Reshaping an antibody Fv against a Bacillus heavy-metal-associated domain-containing protein

The surface this antibody covered took in parts of two helices and the neighbouring strands and loops, a mixture of charged, polar and greasy side chains. It belonged to a heavy-metal-associated domain-containing protein from Bacillus.

The target sequence: MDESKLQTGVIKVGGMVTQHDADKVLRALHEVWGVRGAHISLNDSEAIFSYDEKAASYHDFQQAIADIGFKIDQKEGSRDIKS

The starting Fv: VH: EVQLQESGPSLVKPSQTLSLTCSVTGDSITRGYYSWIRKFPGNKLEYMGYIYRGGRTYYHPSLKSRISITRDTSKNQYYLQLNSVTTEDTATYYCARRPIPYWGQGTSVTVSS VL: DIVLTQSPATLSVTPGDSVSLSCRASQSIGYYLHWYQQKSHESPRLLIKYASQSVSGIPSRFSGSGSGTDFTLSINSVETEDFGMYFCQQTYDIPATFGGGTKLEIK

A model of the two together, with the target as the first chain:
Amino acid sequence: MDESKLQTGVIKVGGMVTQHDADKVLRALHEVWGVRGAHISLNDSEAIFSYDEKAASYHDFQQAIADIGFKIDQKEGSRDIKS
Amino acid sequence: EVQLQESGPSLVKPSQTLSLTCSVTGDSITRGYYSWIRKFPGNKLEYMGYIYRGGRTYYHPSLKSRISITRDTSKNQYYLQLNSVTTEDTATYYCARRPIPYWGQGTSVTVSS
Amino acid sequence: DIVLTQSPATLSVTPGDSVSLSCRASQSIGYYLHWYQQKSHESPRLLIKYASQSVSGIPSRFSGSGSGTDFTLSINSVETEDFGMYFCQQTYDIPATFGGGTKLEIK
């Protein structure tokens, strides 16, 4: 756990306003191979996730969210979130 | 509803190339992970690899020198090519879609002289 | 590769019995463990996803539990159509790997 090469990402998700929307986005994040954890902040309109960079890229998560019909900020990149 | 159907030869000689086709209906093969999985005699399952959005592929390391997964999006088909087969490649081969639980019926392939 | 060890290899029961099947991972895989059933001459059928999440169309007698390294598939009151092979699969790491299977058979 401590020695893993986890990356973290935050995507601003446009059009996600209900818990139903959040559940759809969360499911899409979990479908990306390499995801390690995910949660949704409805208040911030954000999808927050961690992943194994050997298996996935930030772009994979952007694509997964966009494919289910939500808008994303294309300039948002990976962040190292210390938690 | 997504349906997957494998097709290809049932018998391949050692050192030849095994080529299989998966025909997909009910969804675009550009959405999600489209995979090949094989089941050996004795019920051992092996994940072989996938093709994903934009054509990005993943191959199991033990197969990486011999395997190719490709697709034809206009036919909604994707393909397995496994080079230089041996009798150890005898298995039932499945195409499958993740994360929704769609598997083809499987096609039995024997590698024998 | 992450090794999944299923036990027992064979489980003989009478219809109506309740059973538990074990899958143990060689390292922590969080909740990225899925359970499949495969009957003779059929394709694998997903029963439980992400250790404990139900799958639409699967009878409620199937349930899953566990996280990390130790996982259990429970079948409450086995029915005759439940006999067959059961496999666990991890999708935490690449390559995805499967357990060796548990055969559920009639006593």

Numbering ran sequentially along each chain, without an antibody numbering scheme. Every structure and every shift in binding was computed, and none was checked by experiment. At each step, a script made one or two swaps in the best design so far, the incumbent.

Step 1. We began with heavy-chain Y33I in CDR-H1. The starting design had no reliable placement on the target, so the tyrosine's contacts were unknown. Set against the incumbent, the variant's predicted binding was inferior. It had no reliable placement either, leaving no contacts to explain the loss of ground.

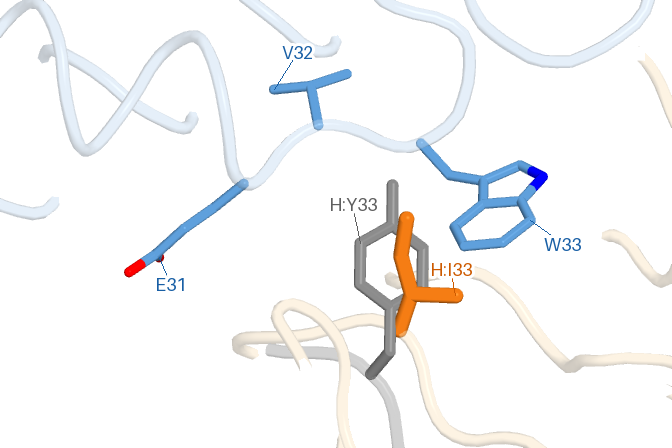
Heavy-chain Y33I near target E31, V32 and W33, with the old side chain gray, the new one orange and the target blue. Each close-up shows one of several predicted models, with close polar atoms joined by dashes; the text follows the consensus of the predictions, so the two can differ.

Step 2. Heavy-chain Y50N replaced a CDR-H2 tyrosine, also without known partners, with a small amide. The variant was expected to bind more weakly than the incumbent. Its position stayed uncertain, so a need for the aromatic ring was only a guess.

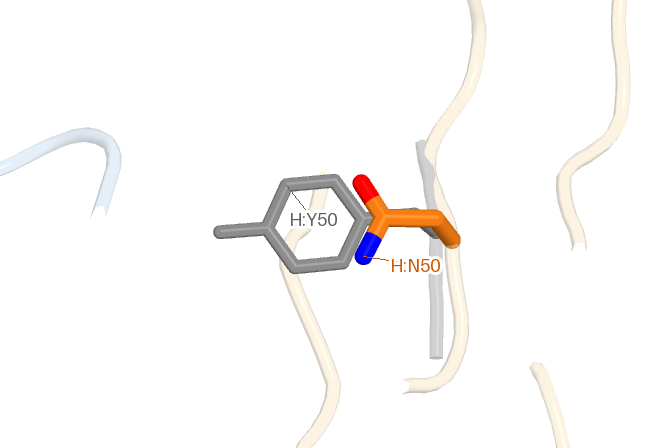
Heavy-chain Y50N, with the old binder laid onto the new pose and no target residue near enough to draw.

Step 3. Light-chain A96P put a rigid proline into CDR-L3, where the alanine's contacts were likewise unknown. Modelled binding was on par with the incumbent's. The complex remained unresolved, and we kept alanine.

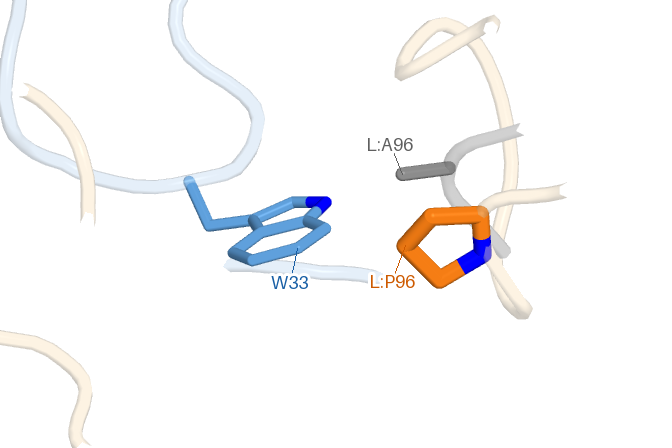
Light-chain A96P beside target W33.

Step 4. Light-chain I94L, also in CDR-L3, moved the branch point of a side chain with no assigned contacts. With this swap, predicted engagement was enhanced. A credible complex now emerged, with the leucine resting against target W33. The two residues are equally large and about equally greasy, so shape probably decided the fit against that broad ring. This became the incumbent.

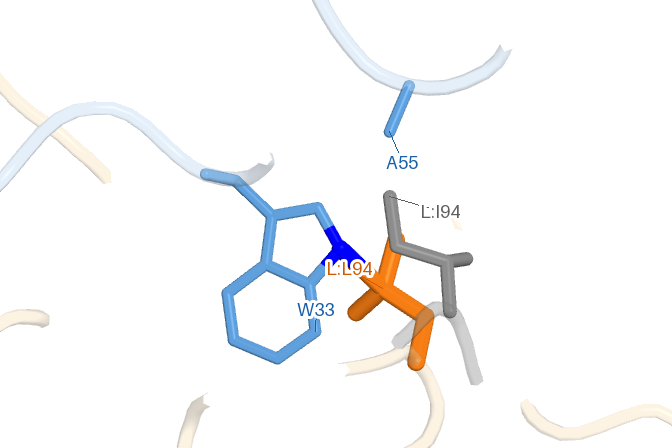
Light-chain I94L with target W33 and A55.

Step 5. Light-chain Y50F removed the hydroxyl from a CDR-L2 tyrosine that lay against target H30. The variant showed essentially unchanged predicted binding. Phenylalanine made the same contact, suggesting that the ring was enough. With nothing gained, tyrosine stayed.

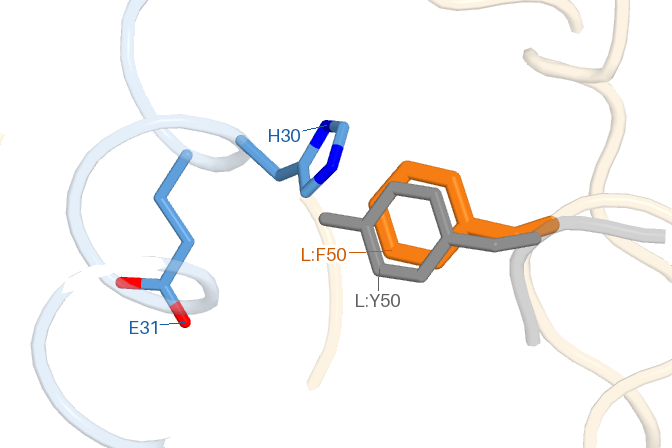
Light-chain Y50F with target H30 and E31.

Step 6. Light-chain Y92T and L94I came together in CDR-L3. Y92 had leaned on target R36 and hydrogen-bonded to it through both backbone and side chain, while L94 had touched target W33. The modelled interface bound worse, and the complex was no longer dependable. Undoing the leucine swap might have been enough, so the threonine's share was unknown.

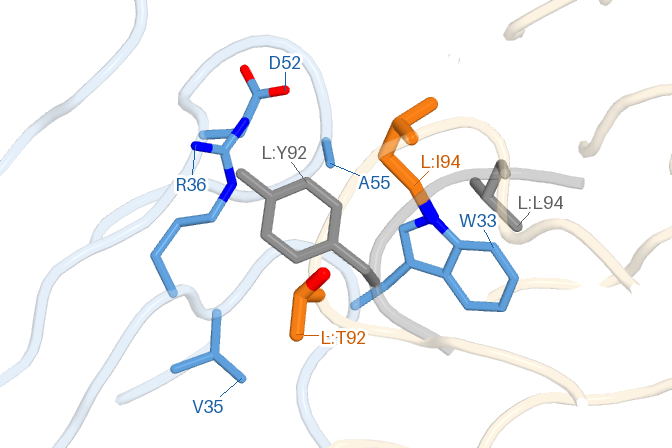
Light-chain Y92T and L94I with target W33, V35, R36, D52 and A55.

Step 7. Next came light-chain Y31Q in CDR-L1 and T91L in CDR-L3, whose original residues rested on target H30 and W33, respectively. Against the incumbent, predicted binding was practically indistinguishable. The glutamine found no lasting partner and the leucine only grazed W33. Perhaps neither original contact carried much weight, though the swaps could have offset each other. We kept neither.

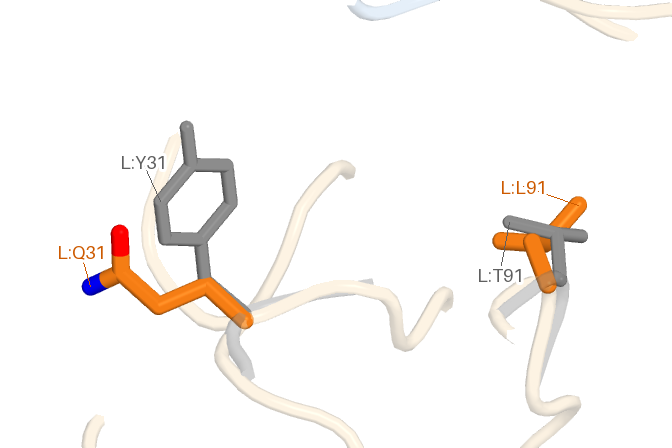
Light-chain Y31Q and T91L, with the old binder laid onto the new pose and no target residue near enough to draw.

Step 8. We returned to CDR-H1 with heavy-chain Y33D. In the incumbent, this tyrosine nestled against target V32 and W33 and hydrogen-bonded to the W33 backbone. The variant was expected to bind far more weakly, and it could not be placed with confidence. Since isoleucine had also fallen short, the site probably wanted a long aromatic side chain with a polar tip, which neither replacement offered.

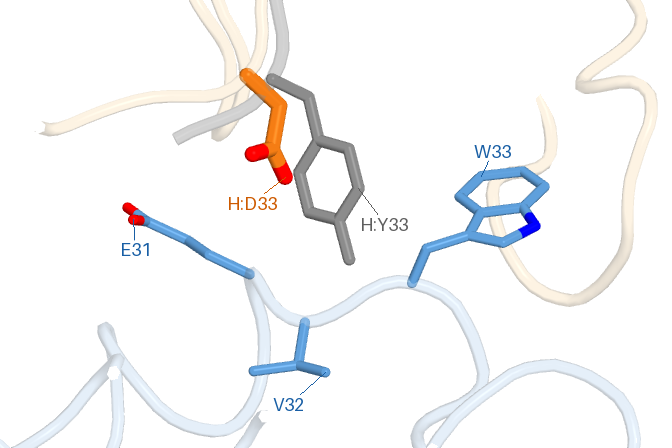
Heavy-chain Y33D laid onto the earlier design's pose, with target E31, V32 and W33.

Step 9. Light-chain Y32T shortened a well-connected CDR-L1 residue, which touched target V35 and R36 and hydrogen-bonded to H30 and the G37 backbone. Computed binding was on par with the incumbent's. Yet threonine held no persistent contact, so the contacts did not explain the result. A residue could look busy and still be replaceable. The incumbent stood.

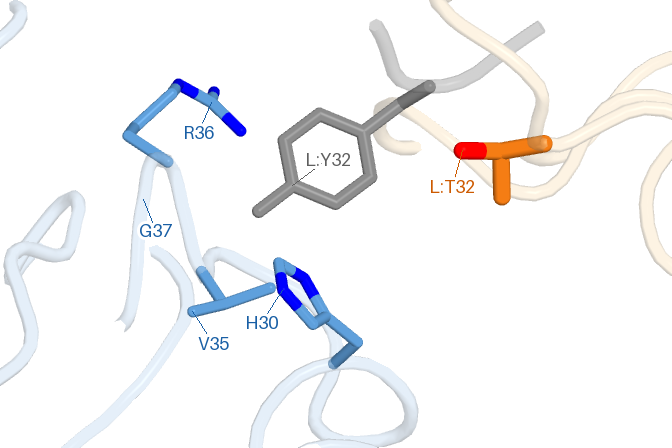
Light-chain Y32T with target H30, V35, R36 and G37.

Step 10. Heavy-chain Y52D changed a CDR-H2 tyrosine that only brushed target D60. Predicted engagement was impaired, and the placement became uncertain. That faint contact was unlikely to be the whole story; setting a negative charge near D60 may have caused repulsion.

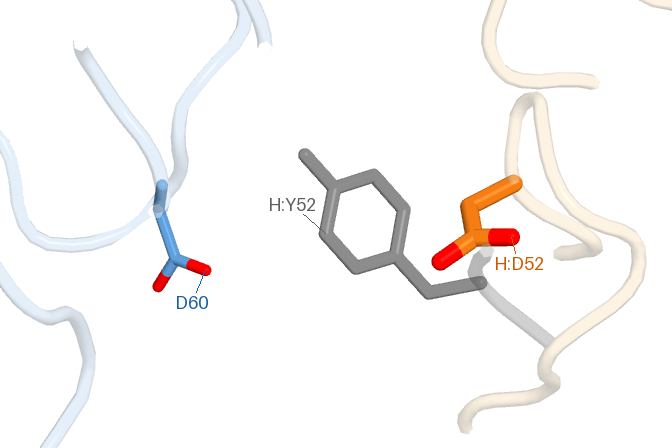
Heavy-chain Y52D near target D60.

Step 11. Heavy-chain P99S in CDR-H3 was paired with light-chain A96Y. The proline had sat against target E31, and the alanine against target W33. The variant showed sharply reduced predicted binding, with no trustworthy complex. Serine may have loosened the loop, or tyrosine may have crowded W33, but we could not separate the two.

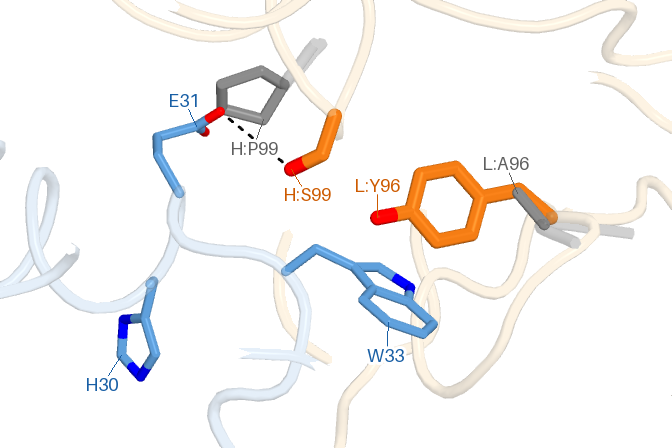
Heavy-chain P99S and light-chain A96Y with target H30, E31 and W33.

Step 12. Heavy-chain R53Y replaced a CDR-H2 arginine that formed a salt bridge with target D67 and both touched and hydrogen-bonded to Q63. The modelled interface bound far better. Tyrosine gave up the salt bridge, but lay along target H59, D60 and Q63 and hydrogen-bonded to D60. A rigid ring covering this helix was probably worth more than a flexible charge pair competing with water. This became the incumbent.

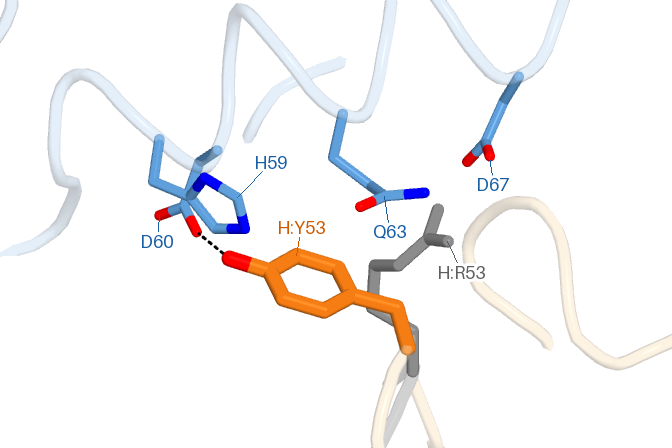
Heavy-chain R53Y with target H59, D60, Q63 and D67.

Step 13. Light-chain Y31S and Y92Q removed two rings at once, the first from against target H30 and the second from its hydrogen-bonded seat on R36. Set against the incumbent, predicted binding was far inferior, and no convincing arrangement remained. Position 31 had tolerated a change in step 7, which cast suspicion on Y92Q without isolating it.

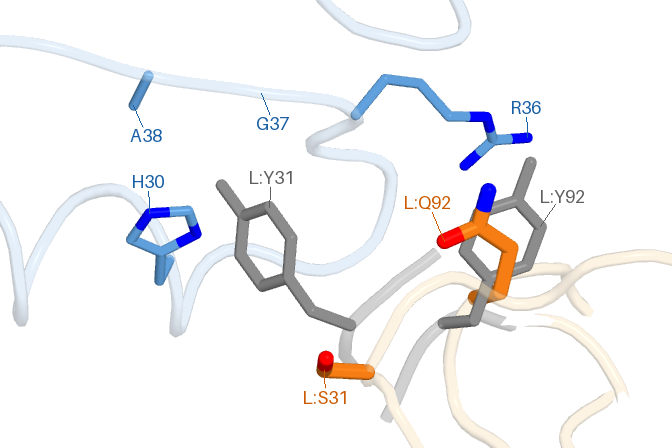
Light-chain Y31S and Y92Q with target H30, R36, G37 and A38.

Step 14. Heavy-chain Y53W came with light-chain Y32R. Heavy-chain Y53 had covered target H59, D60 and Q63, while light-chain Y32 had reached H30, V35, R36 and G37. The variant was expected to bind far more weakly than the incumbent. Tryptophan covered the same residues but lost the hydrogen bond to D60. Arginine bonded only to H30, through that residue's side chain and backbone, and light-chain Y92 lost a hydrogen bond to R36. Either the missing hydroxyl at heavy-chain 53 or the new positive charge near target R36 could have been responsible.

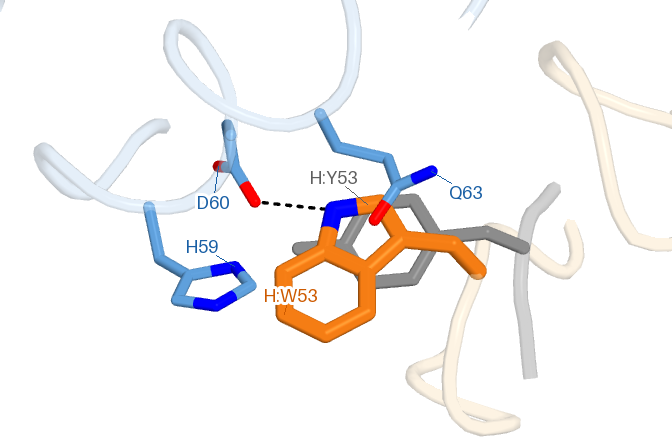
Heavy-chain Y53W with target H59, D60 and Q63.

Step 15. Light-chain Y92F took just the hydroxyl from the tyrosine that leaned on and bonded to target R36. Predicted binding was worse than the incumbent's. The ring contact and backbone hydrogen bond survived, but the side-chain bond went. Light-chain Y31 gained a hydrogen bond to target H30, apparently too little to compensate in this background.

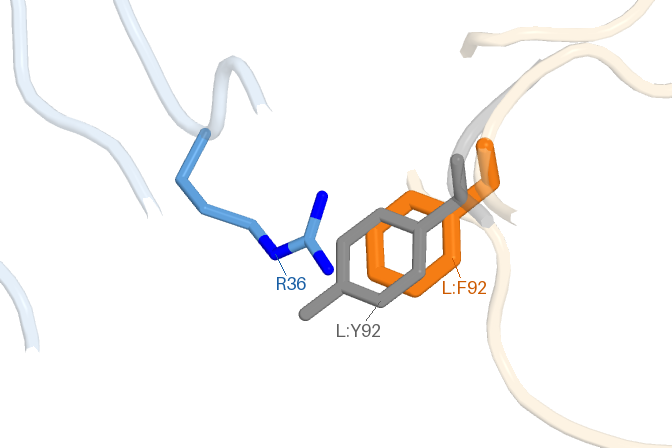
Light-chain Y92F beside target R36.

Step 16. Light-chain Y92D offered target R36 an opposite charge in place of that same tyrosine. Predicted engagement was severely impaired, and the antibody had no reliable position. A salt bridge might have seemed natural, but R36 apparently preferred a ring to lie against, as arginine's flat, charged end often does. That also fitted the smaller loss with phenylalanine.

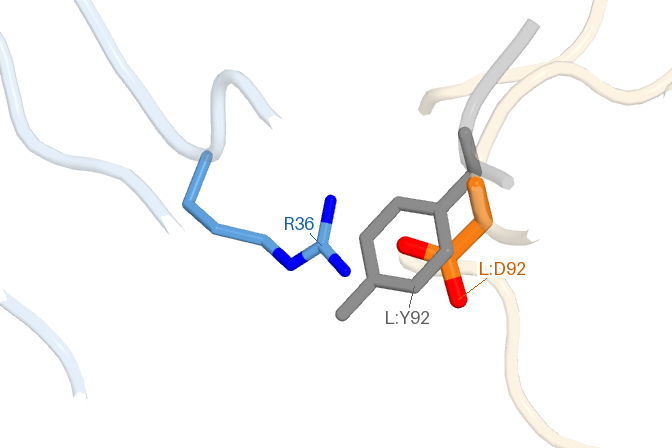
Light-chain Y92D laid onto the earlier design's pose, with target R36.

Step 17. Heavy-chain R98G removed a CDR-H3 arginine that touched and formed a salt bridge with target E31, while sitting near the like charge of target R27. The variant showed reduced predicted binding. Glycine made no lasting contact, and heavy-chain Y53 lost its hold on target D60, although light-chain Y32 gained a hydrogen bond to the R36 backbone. The salt bridge probably outweighed the nearby repulsion, and glycine may also have slackened the loop.

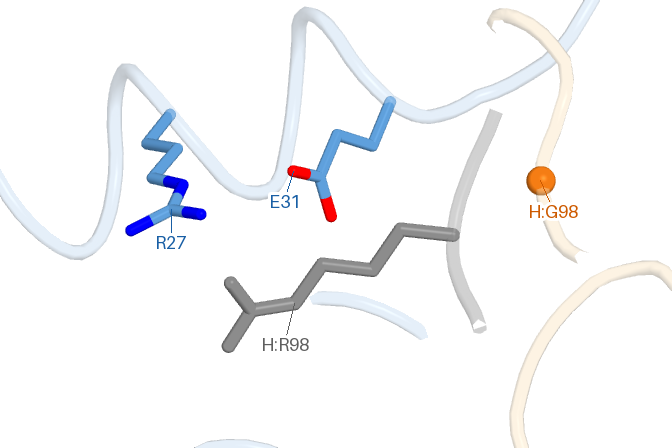
Heavy-chain R98G with target R27 and E31.

Step 18. Heavy-chain R31K in CDR-H1 was combined with light-chain Y92F. The arginine had rested against target D67, and the tyrosine had held R36 by its ring and hydrogen bonds. The modelled interface bound better, and both swaps were kept. Lysine still touched D67, while phenylalanine retained the ring contact and backbone bond. Because Y92F alone had lost to the same incumbent, lysine appeared to make the difference, either by itself or in combination. The contacts did not reveal why.

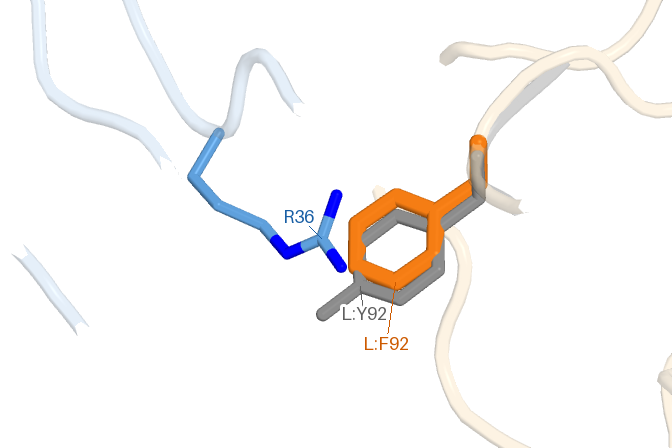
Light-chain Y92F with target R36.

That variant was the best overall, carrying heavy-chain R31K and R53Y and light-chain Y92F and I94L. Its predicted binding was far better than at the start, though the modelled interface was only moderately certain.

The final Fv: VH: EVQLQESGPSLVKPSQTLSLTCSVTGDSITKGYYSWIRKFPGNKLEYMGYIYYGGRTYYHPSLKSRISITRDTSKNQYYLQLNSVTTEDTATYYCARRPIPYWGQGTSVTVSS VL: DIVLTQSPATLSVTPGDSVSLSCRASQSIGYYLHWYQQKSHESPRLLIKYASQSVSGIPSRFSGSGSGTDFTLSINSVETEDFGMYFCQQTFDLPATFGGGTKLEIK

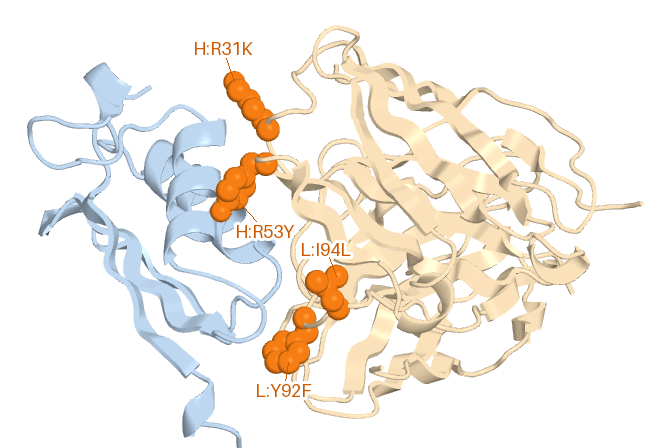
The final complex, with the target pale blue, the binder pale orange and side chains that differ from the start as orange spheres.

So what did this target want? The predictions favored a snug surround for target W33, with leucine at light-chain 94 and tyrosine at heavy-chain 33, supported by heavy-chain Y50 and P99 and light-chain T91 and A96. Along target H59, D60 and Q63, they favored a ring with a hydrogen-bonding tip, tyrosine at heavy-chain 53, with heavy-chain R56 also pairing with D60. Target E31 suited the positive charge of heavy-chain R98, and D67 suited heavy-chain K31, at least alongside light-chain F92. Target R36 wanted an aromatic ring at light-chain 92, while light-chain D93 supplied a salt bridge.

The predictions argued against aspartate at heavy-chain 33 or 52 or light-chain 92, and against stripping the ring from heavy-chain 33 or 50 or the side chain from heavy-chain 98. They were more forgiving around target H30, where light-chain 31, 32 and 50 each accepted a replacement with little change in modelled binding.